The target is a Zf-RVT domain-containing protein from Cephalotus follicularis.

Target sequence: MVWREVLLMCNIVRPLLSWAEEVLWMSTHARGSAFHHTVRRLAFAATVYHLWMERNRRCFMNAFLPCQEIIRLVKQDVCGKLASGNSYPSCDRYHSLCVNWGVPLVEVN

Starting minibinder: MSDSDREFLLEIAAILIEFLREHMEREAKARRAAGEDVTDEDVEALFKRMAADLKRFAMEDPDYVVQD

Predicted complex (target, then binder):
Amino acid sequence: MVWREVLLMCNIVRPLLSWAEEVLWMSTHARGSAFHHTVRRLAFAATVYHLWMERNRRCFMNAFLPCQEIIRLVKQDVCGKLASGNSYPSCDRYHSLCVNWGVPLVEVN
Amino acid sequence: MSDSDREFLLEIAAILIEFLREHMEREAKARRAAGEDVTDEDVEALFKRMAADLKRFAMEDPDYVVQD
Repeated sequence: MVWREVLLMCNIVRPLLSWAEEVLWMSTHARGSAFHHTVRRLAFAATVYHLWMERNRRCFMNAFLPCQEIIRLVKQDVCGKLASGNSYPSCDRYHSLCVNWGVPLVEVN
Repeated sequence: MSDSDREFLLEIAAILIEFLREHMEREAKARRAAGEDVTDEDVEALFKRMAADLKRFAMEDPDYVVQD
């Protein structure tokens, strides 16, 4: 559920795969310096991180978060990492991606 | 596992470690502000243990932990 929504926020529309197959897919579709590749890497890592946090929450605190809250935390961390970068995309093709992740849009001159 | 997959996982691990370090630094700052005696050595030791666990978690199927 969480990973499905993250894929949709990356504008990736495909059936879910096994984890090993998801790693393989990302290793071929999230490499390089292009903005959408950077977002995919950050989204993948943030998802793993917050699923790990949820495991810890369930195992050691006898608590849990709804999937929507986990997704919100993923968005927060990805947006934070993108905002700390020195450059933002100025290409129209990335407009939807920036909206999904809450990244400020840079006006093209 | 291919060399390309290994390189990708190393990139991901670096990002995961950045998230972990930021989280732990915020927690240490909050605990010190609350008056707790949190040494840098204690933070670094915990960080190393948590980083190893996080890396191990990433190699498993993490989605099975929180499936709905």

All structures and binding outcomes here were predicted by a computer model, and none was measured.

The first design combined F19S and L54F. The binder's F19, on helix 1, lay against target A45, A46, Y49, D77 and K81, while L54, on helix 2, touched target Y49 and W52. Predicted binding was far weaker, and the starting design remained the template. S19 had only a hydrogen bond to target K81, whereas F54 kept its neighbours and added target V48. Losing the ring at 19 was the likelier cause, though the mutations were not separated.

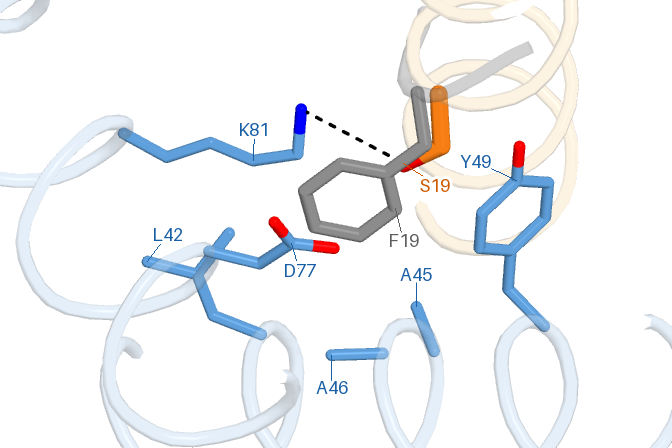
F19S near target A45, A46, Y49, D77 and K81, with the old side chain gray, the new one orange and target residues blue. Throughout, dashed lines are the polar contacts of just the one model drawn; the text counts only contacts that most of the models share.

M50I changed a helix 2 methionine that rested on target W52. It was predicted to weaken binding and was dropped. Isoleucine still touched that tryptophan, so the contacts did not explain the loss; perhaps a flexible chain fitted the ring better than a branched one.

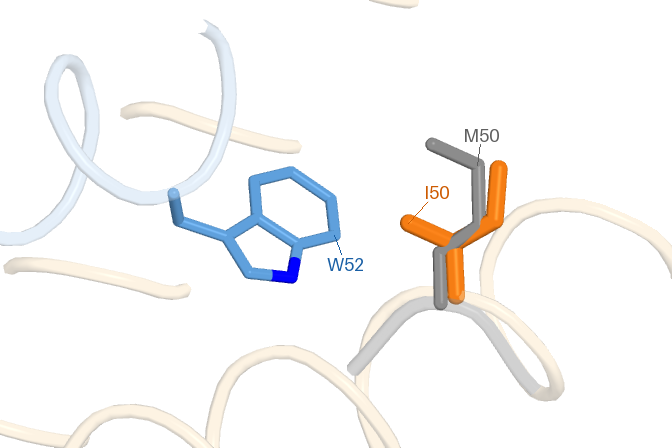
M50I beside target W52.

Next came F8N with I15W. The binder's F8 contacted target M26, S27, R31, R41 and F44, and its I15 met target R41, L42 and A45. Predicted binding was much weaker, and neither mutation was kept. The binder could not be placed reliably, so there were no new contacts to interpret. A small polar group at 8, crowding at 15, or both could have been responsible.

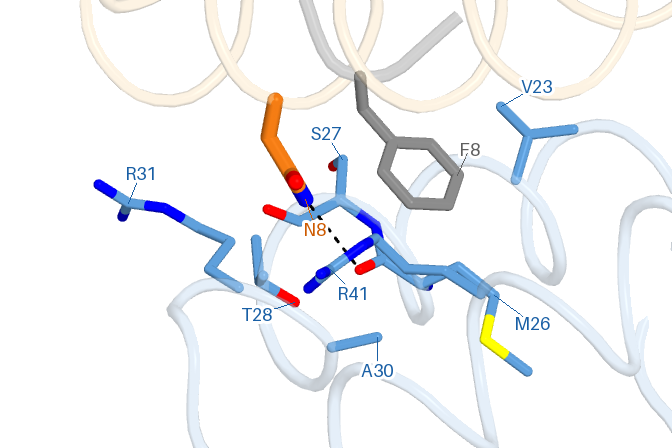
F8N among target M26, S27, R31 and R41.

E11W replaced a glutamate that formed salt bridges with target R31 and R41. Predicted binding was about the same, and the template kept E11. Tryptophan lay against both arginines, and contact between its ring and their positive groups may have offset the lost charge pairs.

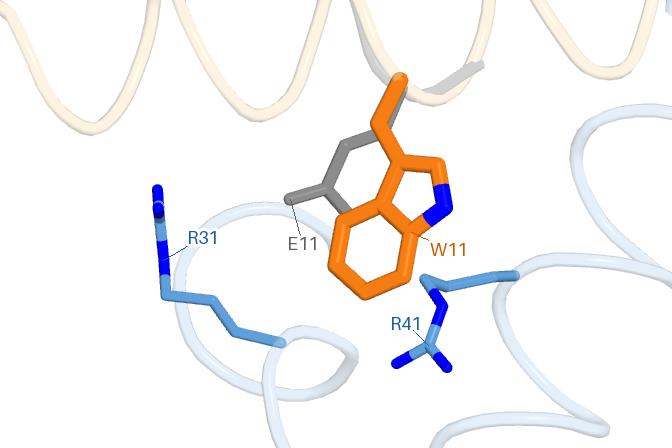
E11W with target R31 and R41.

L16A shortened a helix 1 side chain that touched target A45, V48 and Y49. Predicted binding was stronger, and this design became the template. Alanine retained target A45 and Y49, while binder F8 gained target A30 and binder I15 left target R41 and L42. Leucine's branched bulk may have kept the helix from settling comfortably.

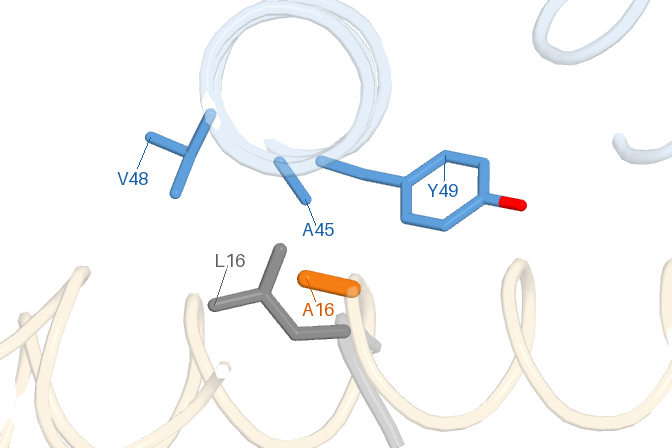
L16A facing target A45, V48 and Y49.

M50V and F57R both altered helix 2, where M50 touched target W52 and F57 covered target V48, L51, W52 and R55. The pair was predicted to weaken binding greatly and was discarded. The binder shifted, V50 only grazed target M53, and binder D53 lost its bonds to target W52 and R55. R57 still met target W52 but brought a positive charge near target R55. Repulsion and lost hydrophobic contact probably both contributed.

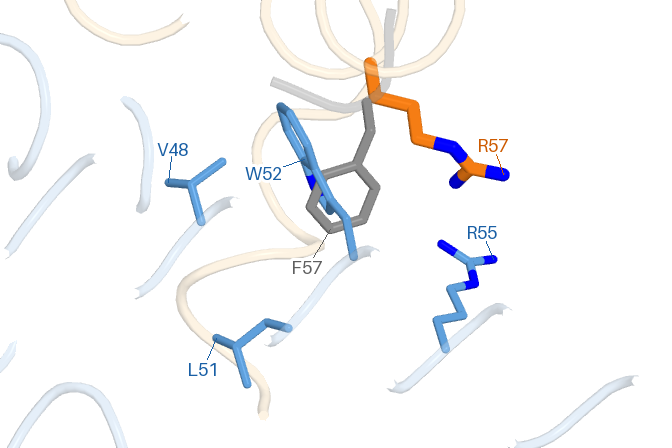
F57R near target V48, L51, W52 and R55.

E18Y replaced a glutamate paired with target K81. Predicted binding hardly moved, leaving the template unchanged. Tyrosine leaned on that lysine, binder E22 also lost its salt bridge to it, and binder H23 reached target Y49. The new packing may have balanced the lost charge pairs.

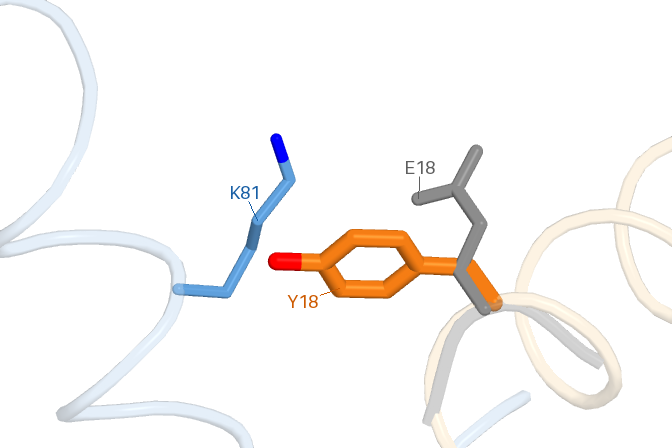
E18Y beside target K81.

F8L was combined with D63E. F8 sat among target M26, S27, A30, R31, R41 and F44, while binder D63 had no stable partner. Predicted binding was similar, and neither mutation was adopted. Leucine gave up target A30 and R41 but added V23, and binder E63 merely brushed target W19. An aromatic ring at 8 appeared dispensable, at least in this pairing.

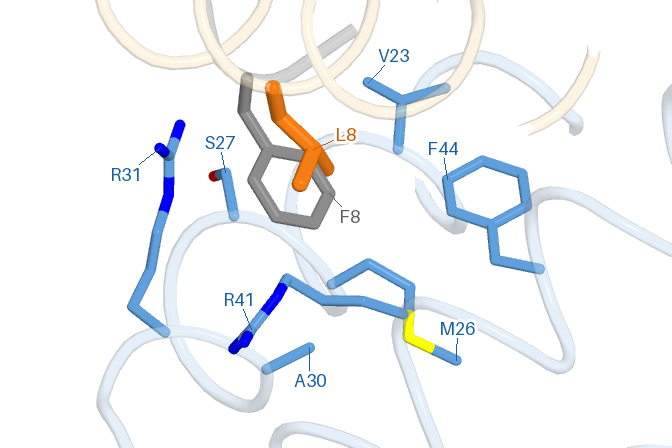
F8L among target V23, M26, S27, R31 and F44.

F8V put valine in place of the same widely connected phenylalanine. Predicted binding was weaker, so F8 stayed. Valine reached only target S27, suggesting that hydrophobicity alone was insufficient and that the side chain needed enough length to span this patch.

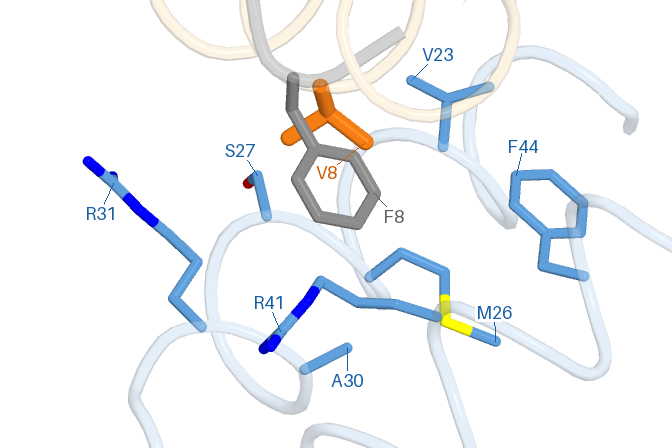
F8V near target M26, S27, R31 and F44.

A16F and L20W enlarged residues one helical turn apart. A16 touched target A45 and Y49, and L20 touched target Y49 and W52. Predicted binding was far weaker, and the template stood. Both new rings contacted target Y49 and W52, but the binder moved, its D53 losing a hydrogen bond to target W52 and its L54 leaving target Y49. The combined bulk probably displaced helix 2.

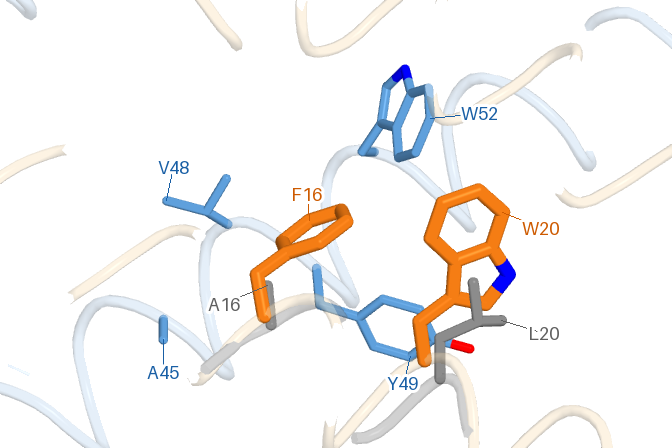
A16F and L20W with target A45, V48, Y49 and W52.

A16K placed lysine where alanine met target A45 and Y49. Predicted binding was essentially unchanged, and alanine was retained. Lysine touched target A45 and V48, and binder I15 regained target R41 and L42. Length was therefore tolerated at 16, perhaps because an unbranched chain could bend aside more easily than leucine or phenylalanine.

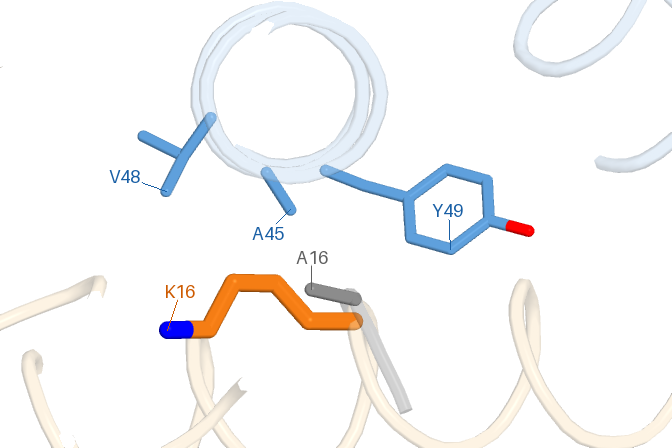
A16K facing target A45, V48 and Y49.

D68N neutralised the binder's last side chain, which only skimmed target M1 and C67. The mutation was predicted to strengthen binding and joined L16A in the template. The backbone of N68 hydrogen-bonded to that of target V2, binder Y64 gained target L51, and binder L9 and V65 gained target W19. Removing the charge may have let the tail settle differently, since the new bond did not involve the asparagine side chain.

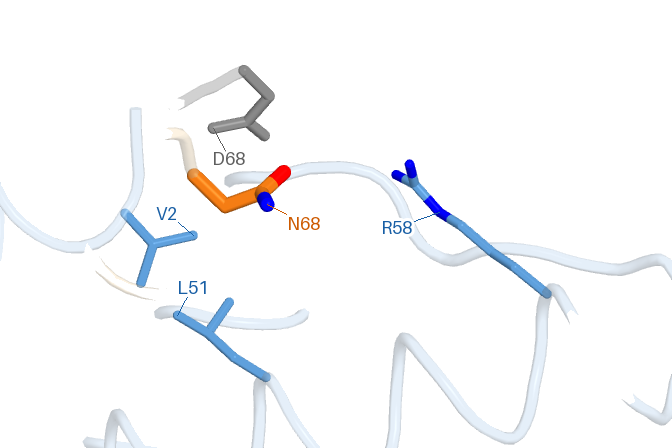
D68N near target V2, L51 and R58, with the old binder laid onto the new pose.

I15V trimmed a residue that by then touched only target A45. Predicted binding held steady, and the template kept isoleucine. Valine preserved that contact, although binder E11 lost its salt bridge to target R41. Isoleucine's extra carbon apparently added little.

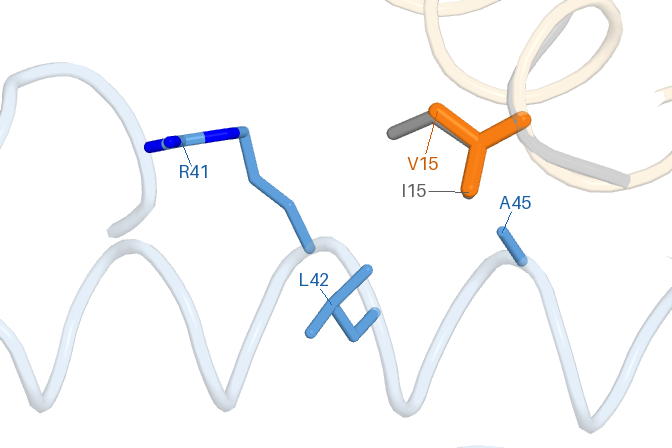
I15V near target R41, L42 and A45.

E11D shortened the glutamate paired with target R41. It made little difference to predicted binding and was not carried forward. Aspartate found no lasting partner on the target, suggesting that this salt bridge contributed little, as is common for charge pairs exposed to water.

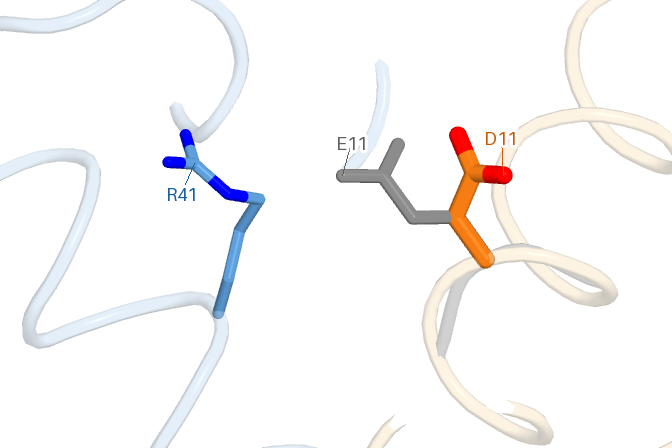
E11D beside target R41.

Y64N removed a ring that rested on target L51. Predicted binding was comparable, and the template retained tyrosine. Asparagine made no consistent target contact, so the ring's packing was probably peripheral.

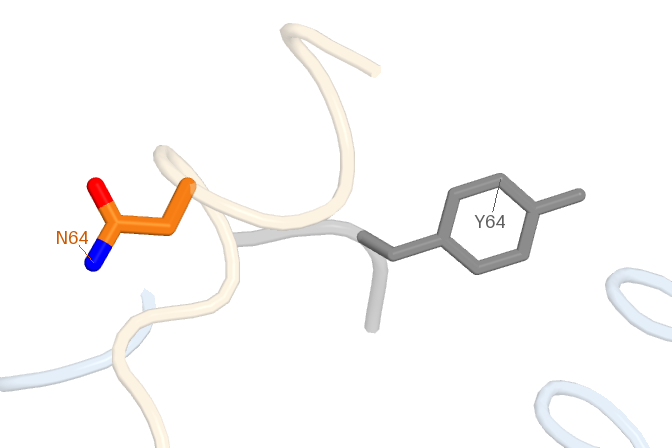
Y64N, with the old binder laid onto the new pose.

A16S came together with P62G. In the template, A16 touched target A45 and P62 lay on target W19. Predicted binding was stronger, and both mutations entered the template. Serine hydrogen-bonded to the backbone of target A45, while glycine scarcely reached target W19. Binder D61 gained a salt bridge to target R55 and binder V65 met target W3, although the tail's backbone bond to target V2 disappeared. The serine bond, a more flexible chain around 62, or both might explain the gain.

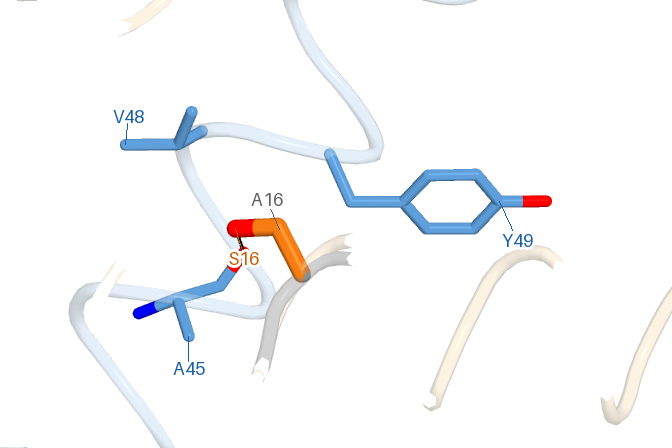
A16S facing target A45, V48 and Y49.

L20A cut back a leucine contacting target Y49 and W52. Predicted binding stayed level, and leucine was kept. Alanine held only target Y49, but binder H23 formed a hydrogen bond with target D77, possibly compensating.

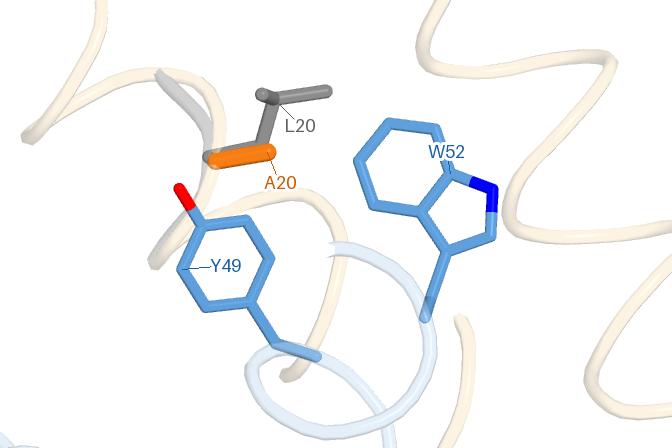
L20A beside target Y49 and W52.

F19L exchanged the ring lying against target A45, A46, Y49, D77 and K81 for leucine. With predicted binding much the same, the template was unchanged. Leucine kept all those partners except A45, and binder H23 and N68 gained hydrogen bonds to target D77 and R58, respectively. A sizeable nonpolar side chain seemed sufficient here.

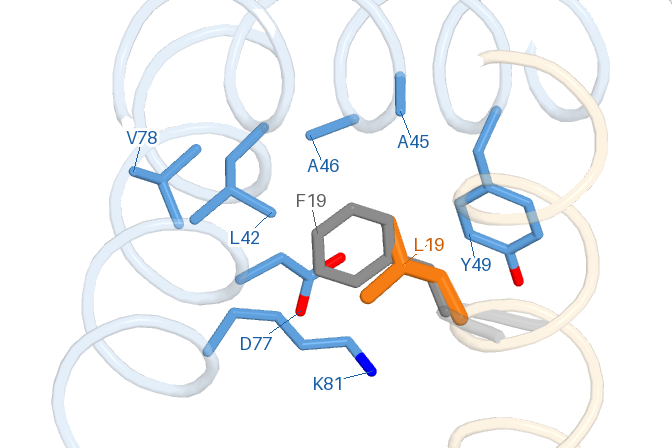
F19L among target A45, A46, Y49, D77 and K81.

F8W enlarged the ring set among target M26, S27, A30, R31, R41 and F44. Predicted binding was neither clearly stronger nor weaker, and phenylalanine stayed. Tryptophan covered nearly the same patch and hydrogen-bonded to the backbone of target A30, while binder V65 lost target W3. Once this patch was covered, extra size apparently offered little.

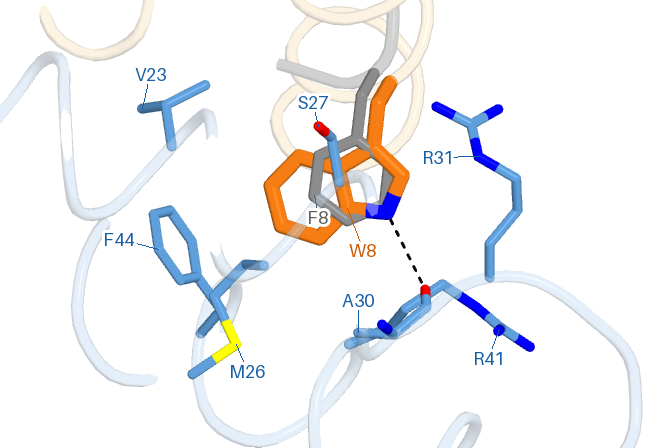
F8W among target M26, S27, A30, R31, R41 and F44.

The best design overall carried L16S, P62G and D68N, and its predicted binding was far stronger than that of the start.

Final sequence: MSDSDREFLLEIAAISIEFLREHMEREAKARRAAGEDVTDEDVEALFKRMAADLKRFAMEDGDYVVQN

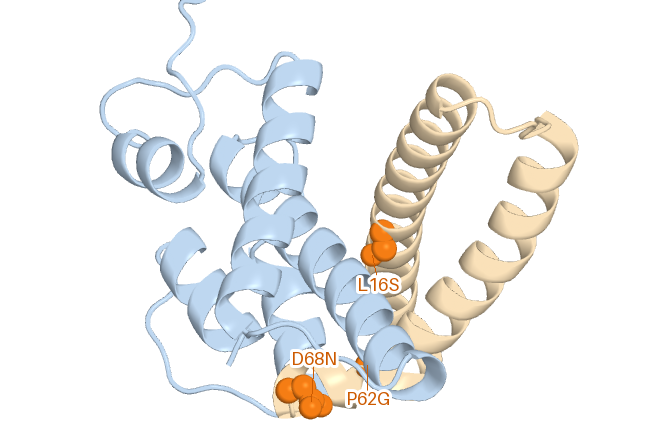
The final complex, with the target pale blue, the binder pale orange and side chains that differ from the start as orange spheres.

For this target, the predictions favored large hydrophobic side chains at binder position 8, against target M26, R31 and F44, and at 19, against target A46 and Y49. Phenylalanine served at both, and leucine appeared acceptable. Between them, position 16 did well with alanine or serine facing target A45, though it tolerated lysine. On helix 2, the predictions supported keeping M50 and, less certainly, L54 and F57 around target W52. They also favored a neutral asparagine at 68, and glycine at 62 when paired with serine at 16. Positions 11, 18 and 64 were more forgiving, and 15 and 20 tolerated trimming.

The predictions argued against short side chains at 8 and isoleucine at 50. On the less direct evidence of paired mutations, they also discouraged a small polar residue at 19, bulky rings at 15, 16 and 20, and a positive charge at 57 beside target R55.